# Antibody variants against flagellar protein FlgN

Target, flagellar protein FlgN from Lachnospiraceae: MNEELLLEILKQYRKQYNHVNEISRITRELETALQRNDTVSVQLLLGMRGEEMAEADGCRKNIRILSENVQEEDRERMERLLCAEPEVIRMEEGLTRQESSFLNQISDMHQKIKGILKAVVEVDKVLSKRLAGEKSYYVS

Starting antibody Fv, with heavy (HC) and light (LC) chains each numbered sequentially: VH: QVQLVQSGAEVKKPGASVKVSCKAFGYTFTGFYMHWVRQAPGQGLEWVGWINTRSGETNYAQKFQGRVTMTRDTSISTAYMELSRLRSDDTAVYYCARESSEDDNGLIWGQGTMVTVSS VL: DIQMTQSPSSVSASVGDRVTIACRASESVIWSLNWYQQRPGKAPQLLIYADEDLESGVPSRFSGSGSGTDFTLTINSLQPEDFATYYCQQMRFDPPTFGGGTKLEIK

Modelled complex:
Amino acid sequence: MNEELLLEILKQYRKQYNHVNEISRITRELETALQRNDTVSVQLLLGMRGEEMAEADGCRKNIRILSENVQEEDRERMERLLCAEPEVIRMEEGLTRQESSFLNQISDMHQKIKGILKAVVEVDKVLSKRLAGEKSYYVS
Amino acid sequence: QVQLVQSGAEVKKPGASVKVSCKAFGYTFTGFYMHWVRQAPGQGLEWVGWINTRSGETNYAQKFQGRVTMTRDTSISTAYMELSRLRSDDTAVYYCARESSEDDNGLIWGQGTMVTVSS
Amino acid sequence: DIQMTQSPSSVSASVGDRVTIACRASESVIWSLNWYQQRPGKAPQLLIYADEDLESGVPSRFSGSGSGTDFTLTINSLQPEDFATYYCQQMRFDPPTFGGGTKLEIK
């Protein structure tokens, strides 16, 4: 694998993780604002979260583009390893110490992002029902 | 619980060799690189090398190339570092250290082995 | 080899103080910078990995930050048990290299 390409992919995952953490924080603030019936804060928070979602989606698209520059065999290996345990990644034939280290970090970020987004979606289903009394733009 | 237990202190004369052992507990020995790091009295940390415990591949700091040999015995989960042609400036505590399980980025250390080289 | 420059070499501070230790790498080692604490007579212990991630069991008064070549370790509200020597270390490039250490003395 190309170490510089793995580093560029990791940069995008780290950026995405930061935006996803902001999405999570703002989603918790939305819960509070809805409980207070603070419609001004709700509208502001929805806008702020929308911006973070756009940034996170940009990172996801960049990861896809960077991954297309990876040789087919290496891309299949990377896809298999994204959810693998650290020991499995280290045991993978043909990886250098540096390659396995970057792939471990990529896998860690991927799993953390997936977990946070799953939790946000569950909260947002509840929030969207409350917002449907005014208008929901997540239920399609 | 991850634990690295090293062999006891050694006193050697200049020109001799020393072989330090590091027995691993609480994890799959062949799933992690093992590093060796030394520390002379009152000094900082100095990397000696690593061994890939699965393949046996090694990488040594240039300073030690030709004098250090790192091996392992996977049947007893033990790594070894042998340093030959000892000099007084090889007097140091020698640590084995495993790469962290989370991301291979940090080190988890054994207790250290004091090697004293004196005439 | 990647040169790791750590400053200051020593610092004296009081319990409750905020202490900042700097580490500079000669090339970018982003997300591969570790911090270790070494108490007298003991092996080093991992505090922070991947520039800013706290190792399990490390108190939250420790934090790390960095920009790829310039990194800091911060100890908020210094405690008596924080008397130790602190090392940064890069793991991106072989050979892995350590900073020269910072000895923290508690007044």
């Amino acid at each position: 694998m190309n170490e510089e390409l793995l580093l560029e992919i990791l940069k995008q995952y780290r950026k995405q993780y930061n935006h996803v953490n902001e999405i999570s924080r703002i989603t918790r603030e939305l819960e509070t604002a809805l409980q207070r019936n603070d419609t001004v804060s709700v509208q502001l928070l929805l806008g702020m979260r929308g911006e973070e979602m756009a940034e996170a989606d940009g990172c996801r698209k960049n990861i896809r583009i960077l991954s297309e520059n990876v040789q087919e065999e290496d891309r299949e290996r990377m896809e298999r390893l994204l959810c693998a345990e650290p020991e499995v990644i280290r045991m993978e034939e043909g990886l250098t110490r540096q390659e396995s280290s970057f792939l471990n970090q990529i896998s860690d970020m991927h799993q953390k992002i997936k977990g946070i987004l799953k939790a946000v979606v569950e909260v947002d289903k509840v929030l969207s029902k409350r917002l449907a009394g005014e208008k929901s733009y997540y239920v399609s | 619980q991850v634990q690295l237990v090293q062999s006891g202190a050694e006193v050697k004369k200049p020109g001799a060799s020393v072989k330090v052992s590091c027995k691993a507990f609480g994890y799959t020995f062949t799933g992690f690189y093992m590093h060796w790091v030394r520390q002379a009295p009152g000094q900082g940390l100095e990397w000696v090398g690593w061994i890939n415990t699965r393949s046996g591949e090694t990488n040594y700091a240039q300073k030690f190339q030709g004098r250090v040999t790192m091996t392992r015995d996977t049947s007893i989960s033990t790594a070894y570092m042998e340093l030959s042609r000892l000099r007084s400036d090889d007097t140091a505590v020698y640590y084995c250290a495993r790469e962290s399980s989370e991301d291979d980025n940090g080190l988890i250390w054994g207790q250290g082995t004091m090697v004293t080289v004196s005439s | 080899d990647i040169q790791m420059t750590q400053s200051p070499s020593s610092v004296s501070a009081s319990v409750g103080d905020r202490v900042t230790i700097a580490c500079r790498a000669s090339e970018s080692v982003i997300w591969s910078l570790n911090w270790y604490q070494q108490r007298p007579g003991k092996a080093p212990q991992l505090l922070i990995y991947a520039d800013e991630d706290l190792e399990s069991g490390v108190p939250s008064r420790f934090s790390g930050s960095g920009s790829g070549t310039d990194f800091t370790l911060t100890i908020n509200s210094l405690q008596p048990e924080d008397f130790a020597t602190y090392y940064c270390q890069q793991m991106r490039f072989d050979p892995p290299t350590f900073g020269g250490g910072t000895k923290l003395e508690i007044k």

All structures and binding outcomes here are computed predictions, not measurements.

## 1. HC G31->W + LC W31->R

Q: Is HC G31->W + LC W31->R likely to strengthen binding?

A: No, predicted binding is far weaker. In the starting design, the backbone of HC G31 in CDR-H1 hydrogen-bonds to target R90, while LC W31 in CDR-L1 rests against target L7, L10, K11 and R14. The variant cannot be placed reliably on the target. Crowding at the glycine site or loss of the LC ring could be responsible, but the pair does not separate them.

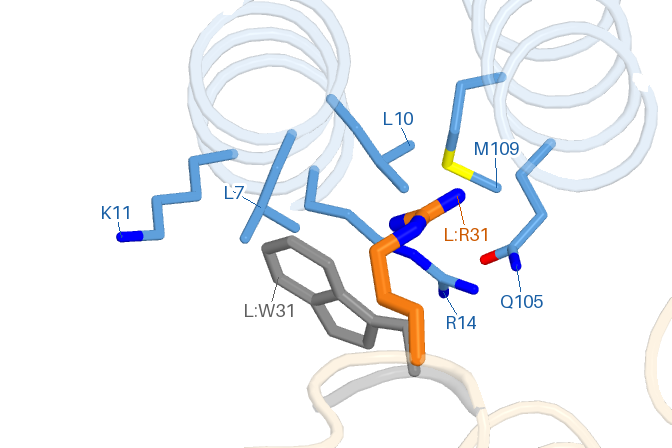
LC W31->R overlaid on the earlier pose, with the old side chain gray, the new one orange, and target L7, L10, K11 and R14 blue. Dashes in these pictures mark polar contacts in a single prediction; the text follows the consensus of the predictions, so the two can differ.

## 2. HC Y33->D

Q: Is HC Y33->D predicted to be tolerated without loss of affinity?

A: No, a large loss is predicted. HC Y33 in CDR-H1 lies against target R97, and with aspartate no dependable binding arrangement emerges. Although an acid complements arginine's charge, it apparently cannot replace the broad ring surface.

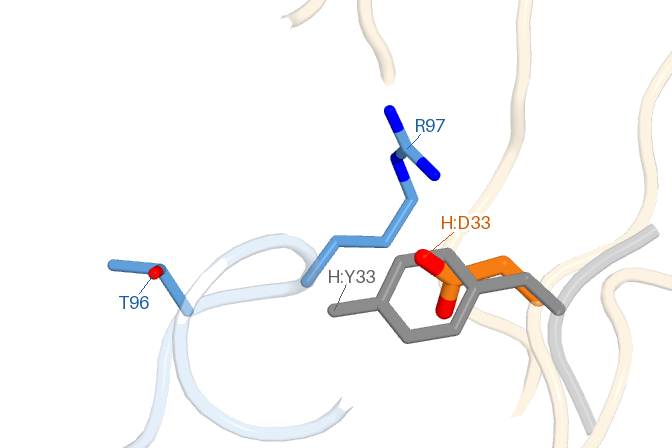
HC Y33->D overlaid on the earlier pose, beside target T96 and R97.

## 3. LC W31->F

Q: Does LC W31->F do anything to predicted binding?

A: Yes, it is predicted to strengthen it, and this variant becomes the best design so far. Like tryptophan, phenylalanine sits against target L7, L10, K11 and R14 and keeps a backbone hydrogen bond to target Q105. Leucines and the carbon stems of lysine and arginine suit an aromatic partner. The smaller ring may fit this helical surface better, though the unchanged contacts do not explain the gain.

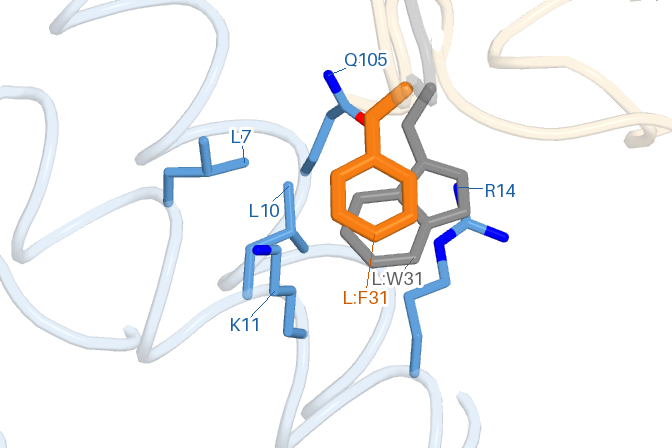
LC W31->F among target L7, L10, K11, R14 and Q105.

## 4. HC D104->G + LC P96->L

Q: Is HC D104->G + LC P96->L likely to strengthen binding?

A: Yes, predicted binding improves, and both mutations are carried forward. HC D104 in CDR-H3 forms a salt bridge with target R90 in the starting design, but has no consistent contact once LC F31 is present. Glycine makes a backbone hydrogen bond to target S101, perhaps because it lets the loop bend more freely. In CDR-L3, LC residue 96 only grazes target R97 as either proline or leucine. Neither mutation can be credited alone.

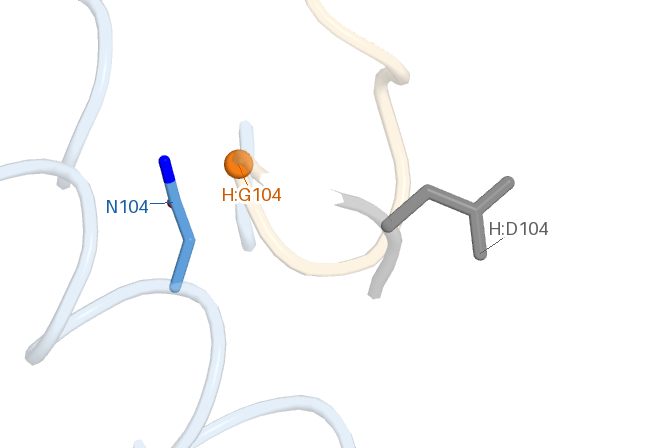
HC D104->G near target N104, with the old binder overlaid on the new pose.

## 5. HC Y33->N + HC R54->Q

Q: Is HC Y33->N + HC R54->Q expected to be tolerated without loss of affinity?

A: No, predicted affinity falls. HC residue 33 trades its packing against target R97 for a hydrogen bond to target R90. In CDR-H2, HC R54 leans on target M91, whereas glutamine merely brushes target R90 and M91.

HC T30, G31 and N52 also gain hydrogen bonds to target R90, but HC F32 stops packing there, and HC E99 loses its packing and salt bridge with target R97. The new bonds seem a poor exchange for these losses, though each mutation's share is unknown.

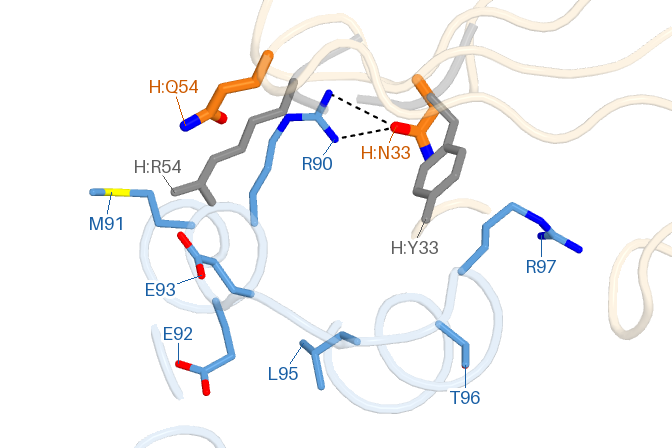
HC Y33->N + HC R54->Q with target R90, M91, E93 and R97.

## 6. HC W50->D

Q: Does HC W50->D affect predicted binding at all?

A: Yes, modelled binding weakens. HC W50 in CDR-H2 presses against target R97, which the short aspartate hardly reaches. As at HC position 33, ring contact with this arginine appears more valuable than an added negative charge.

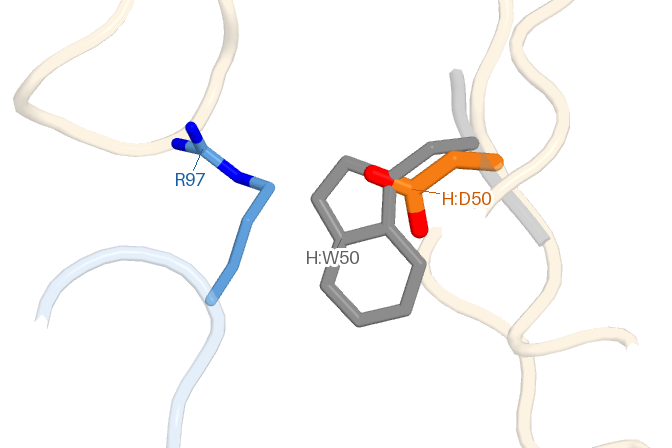
HC W50->D beside target R97.

## 7. HC Y33->A

Q: Is HC Y33->A likely to strengthen binding?

A: No, it is predicted to weaken it greatly. Alanine removes the ring that meets target R97, and the variant has no trustworthy placement on the target. Because alanine is uncharged, this suggests that the missing ring also accounts for much of the aspartate result.

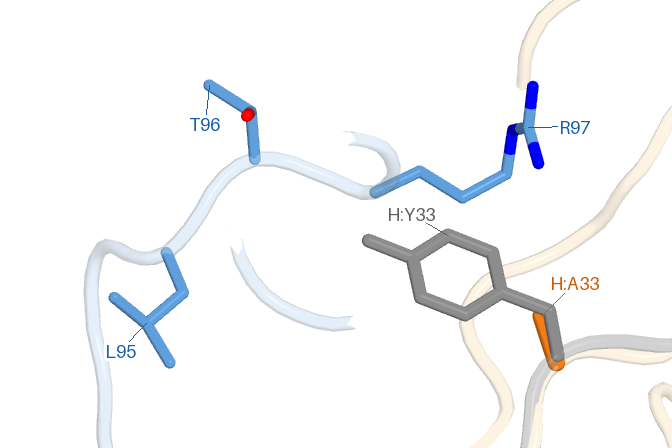
HC Y33->A overlaid on the earlier pose, near target L95, T96 and R97.

## 8. HC R54->S

Q: Is HC R54->S tolerated without loss of predicted affinity?

A: Yes, predicted affinity is about the same, and the best design so far keeps its arginine. Serine gives up the packing against target M91 and makes no lasting contact of its own, so that packing seems dispensable in this design. This hints that HC Y33->N is the costlier mutation in variant 5, although serine is not a direct test of glutamine.

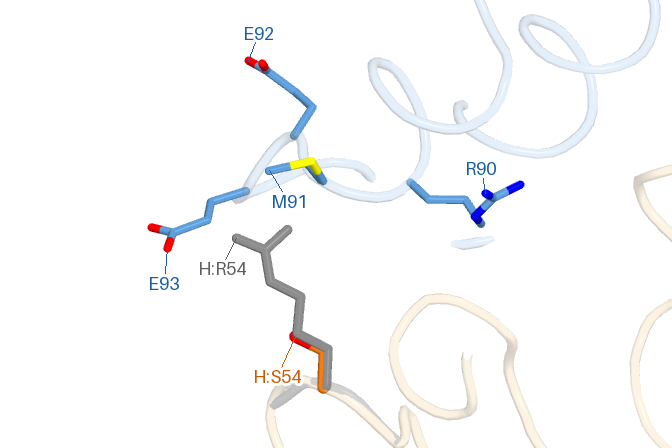
HC R54->S near target R90, M91, E92 and E93.

## 9. LC S32->V

Q: Does LC S32->V do anything to modelled binding?

A: Yes, it is predicted to weaken it. LC S32 in CDR-L1 lightly touches target F102 and Q105. Valine also skims target Q98 and S101, without packing firmly anywhere. A branched, nonpolar side chain may fit poorly among these mostly polar neighbours, but such faint contacts leave the cause uncertain.

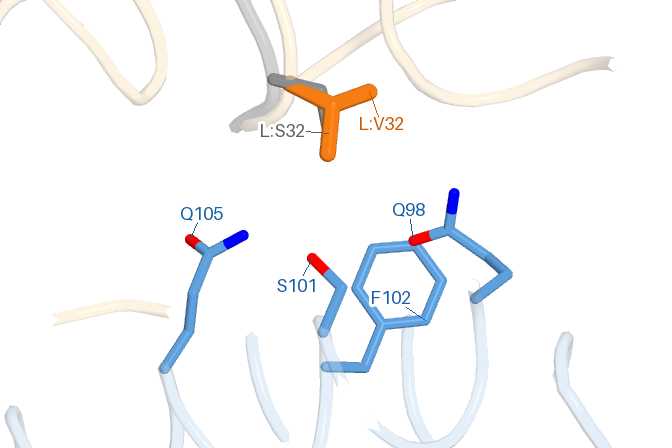
LC S32->V with target Q98, S101, F102 and Q105.

## 10. HC T30->I

Q: Is HC T30->I likely to strengthen binding?

A: Yes, stronger binding is predicted, and the mutation joins the best design so far. HC T30 in CDR-H1 has no persistent partner, while isoleucine settles against target M91, a plausible hydrophobic match. HC R54 also gains a hydrogen bond to the backbone of target E92 and packing against target E93, so part of the benefit may be indirect.

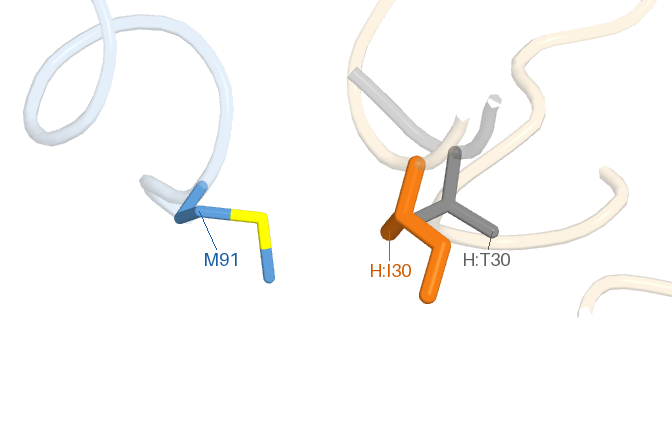
HC T30->I beside target M91.

## 11. HC Y33->D

Q: With the accumulated mutations in place, is HC Y33->D predicted to be tolerated without loss of affinity?

A: No, predicted affinity again drops sharply. The ring against target R97 is gone, and no reliable complex is found. The gains elsewhere apparently do not relieve the dependence on this tyrosine.

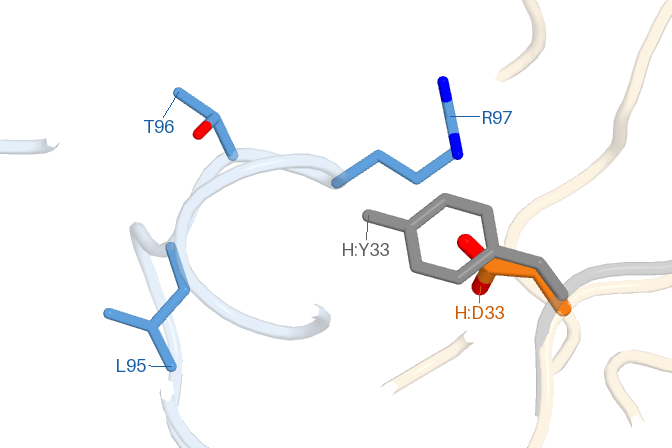
HC Y33->D overlaid on the earlier pose, with target L95, T96 and R97.

## 12. HC D103->T

Q: Does HC D103->T change predicted binding at all?

A: Yes, modelled binding strengthens, and the mutation is kept. HC D103 in CDR-H3 just reaches target D108, while threonine brushes target N104, Q105 and D108. Removing a negative charge near another may ease repulsion.

In the same loop, HC S101 gains a hydrogen bond to target R90, and HC N105 gains one to target Q105. The improvement comes despite LC I30 losing its packing against target L7 and LC R92 losing a salt bridge with target E3.

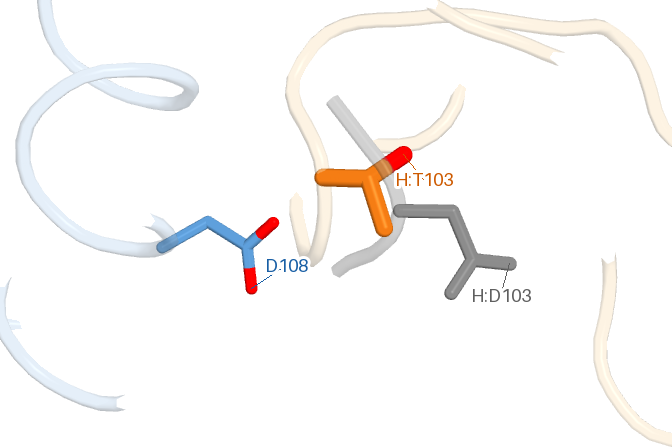
HC D103->T beside target D108.

## 13. HC Y33->W

Q: Is HC Y33->W likely to strengthen binding?

A: No, it is expected to weaken it. In the best design so far, HC Y33 both lies against target R97 and hydrogen-bonds to its backbone. Tryptophan spreads across target T96, R97 and S100 but lacks that bond. HC I30 also loses its packing against target M91, and HC R54 its bond to the backbone of target E92. The larger ring may displace its neighbours, so being aromatic seems insufficient here.

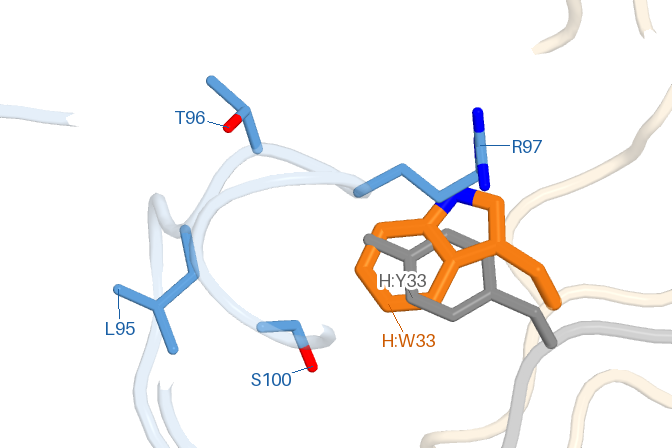
HC Y33->W with target L95, T96, R97 and S100.

## 14. HC E99->Y

Q: Is HC E99->Y expected to be tolerated without loss of affinity?

A: No, predicted affinity declines. HC E99 in CDR-H3 packs against target R97 and forms a salt bridge with it, while tyrosine makes only glancing contact. HC R54 gains a salt bridge with target E93 but loses its bonds to the backbones of target R90 and E92, and HC S101 loses its bond to target R90. The missing charge pair is a likely cause, possibly compounded by these shifts.

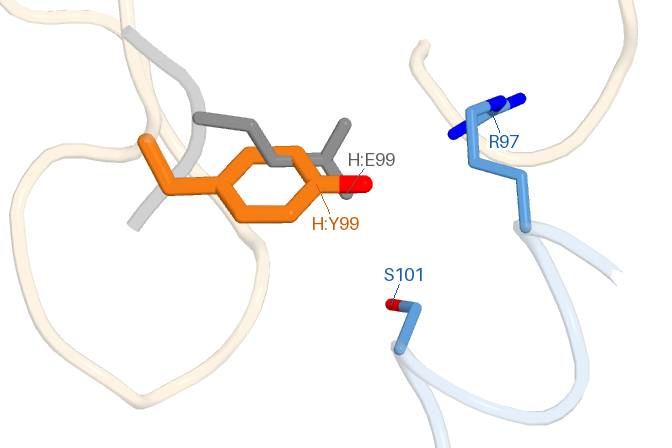
HC E99->Y near target R97 and S101.

## The final design and what the target favors

The best design overall is variant 12, which carries HC T30->I + HC D103->T + HC D104->G + LC W31->F + LC P96->L. It is predicted to bind far better than the starting design, with a confidently modelled interface.

Final sequence: VH: QVQLVQSGAEVKKPGASVKVSCKAFGYTFIGFYMHWVRQAPGQGLEWVGWINTRSGETNYAQKFQGRVTMTRDTSISTAYMELSRLRSDDTAVYYCARESSETGNGLIWGQGTMVTVSS VL: DIQMTQSPSSVSASVGDRVTIACRASESVIFSLNWYQQRPGKAPQLLIYADEDLESGVPSRFSGSGSGTDFTLTINSLQPEDFATYYCQQMRFDPLTFGGGTKLEIK

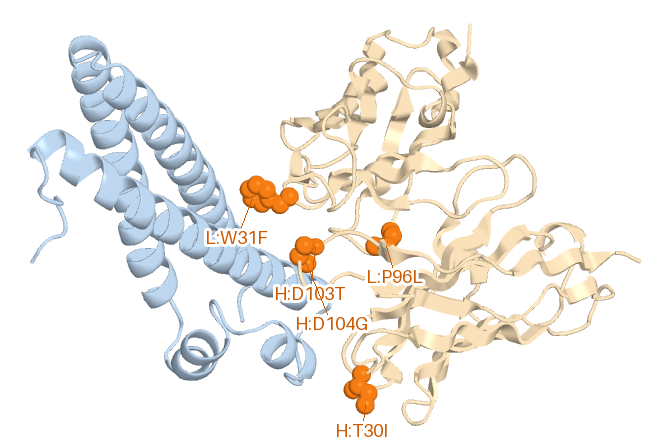
The whole final complex, with the target pale blue, the binder pale orange, and side chains that differ from the start as orange spheres.

The predictions favor a binder that surrounds target R97 with both rings and acids. HC Y33 and HC W50 supply the packing, while HC E99 and LC D94 supply salt bridges. At the helical patch of target L7, L10, K11 and R14, they favor phenylalanine over tryptophan at LC 31, with LC D53 pairing with target R14.

They also favor hydrophobic isoleucine at HC 30 against target M91, and neutral threonine at HC 103 near target D108. Glycine at HC 104 and leucine at LC 96 are supported only as a pair. HC 54 appears more forgiving, at least toward serine before HC I30 is added.

The predictions argue most strongly against shrinking HC Y33 to alanine or aspartate. They also disfavor enlarging it to tryptophan, replacing HC W50 with an acid, replacing HC E99 with a ring, and putting valine at LC 32. Around target R97, the rings and acids do not appear interchangeable.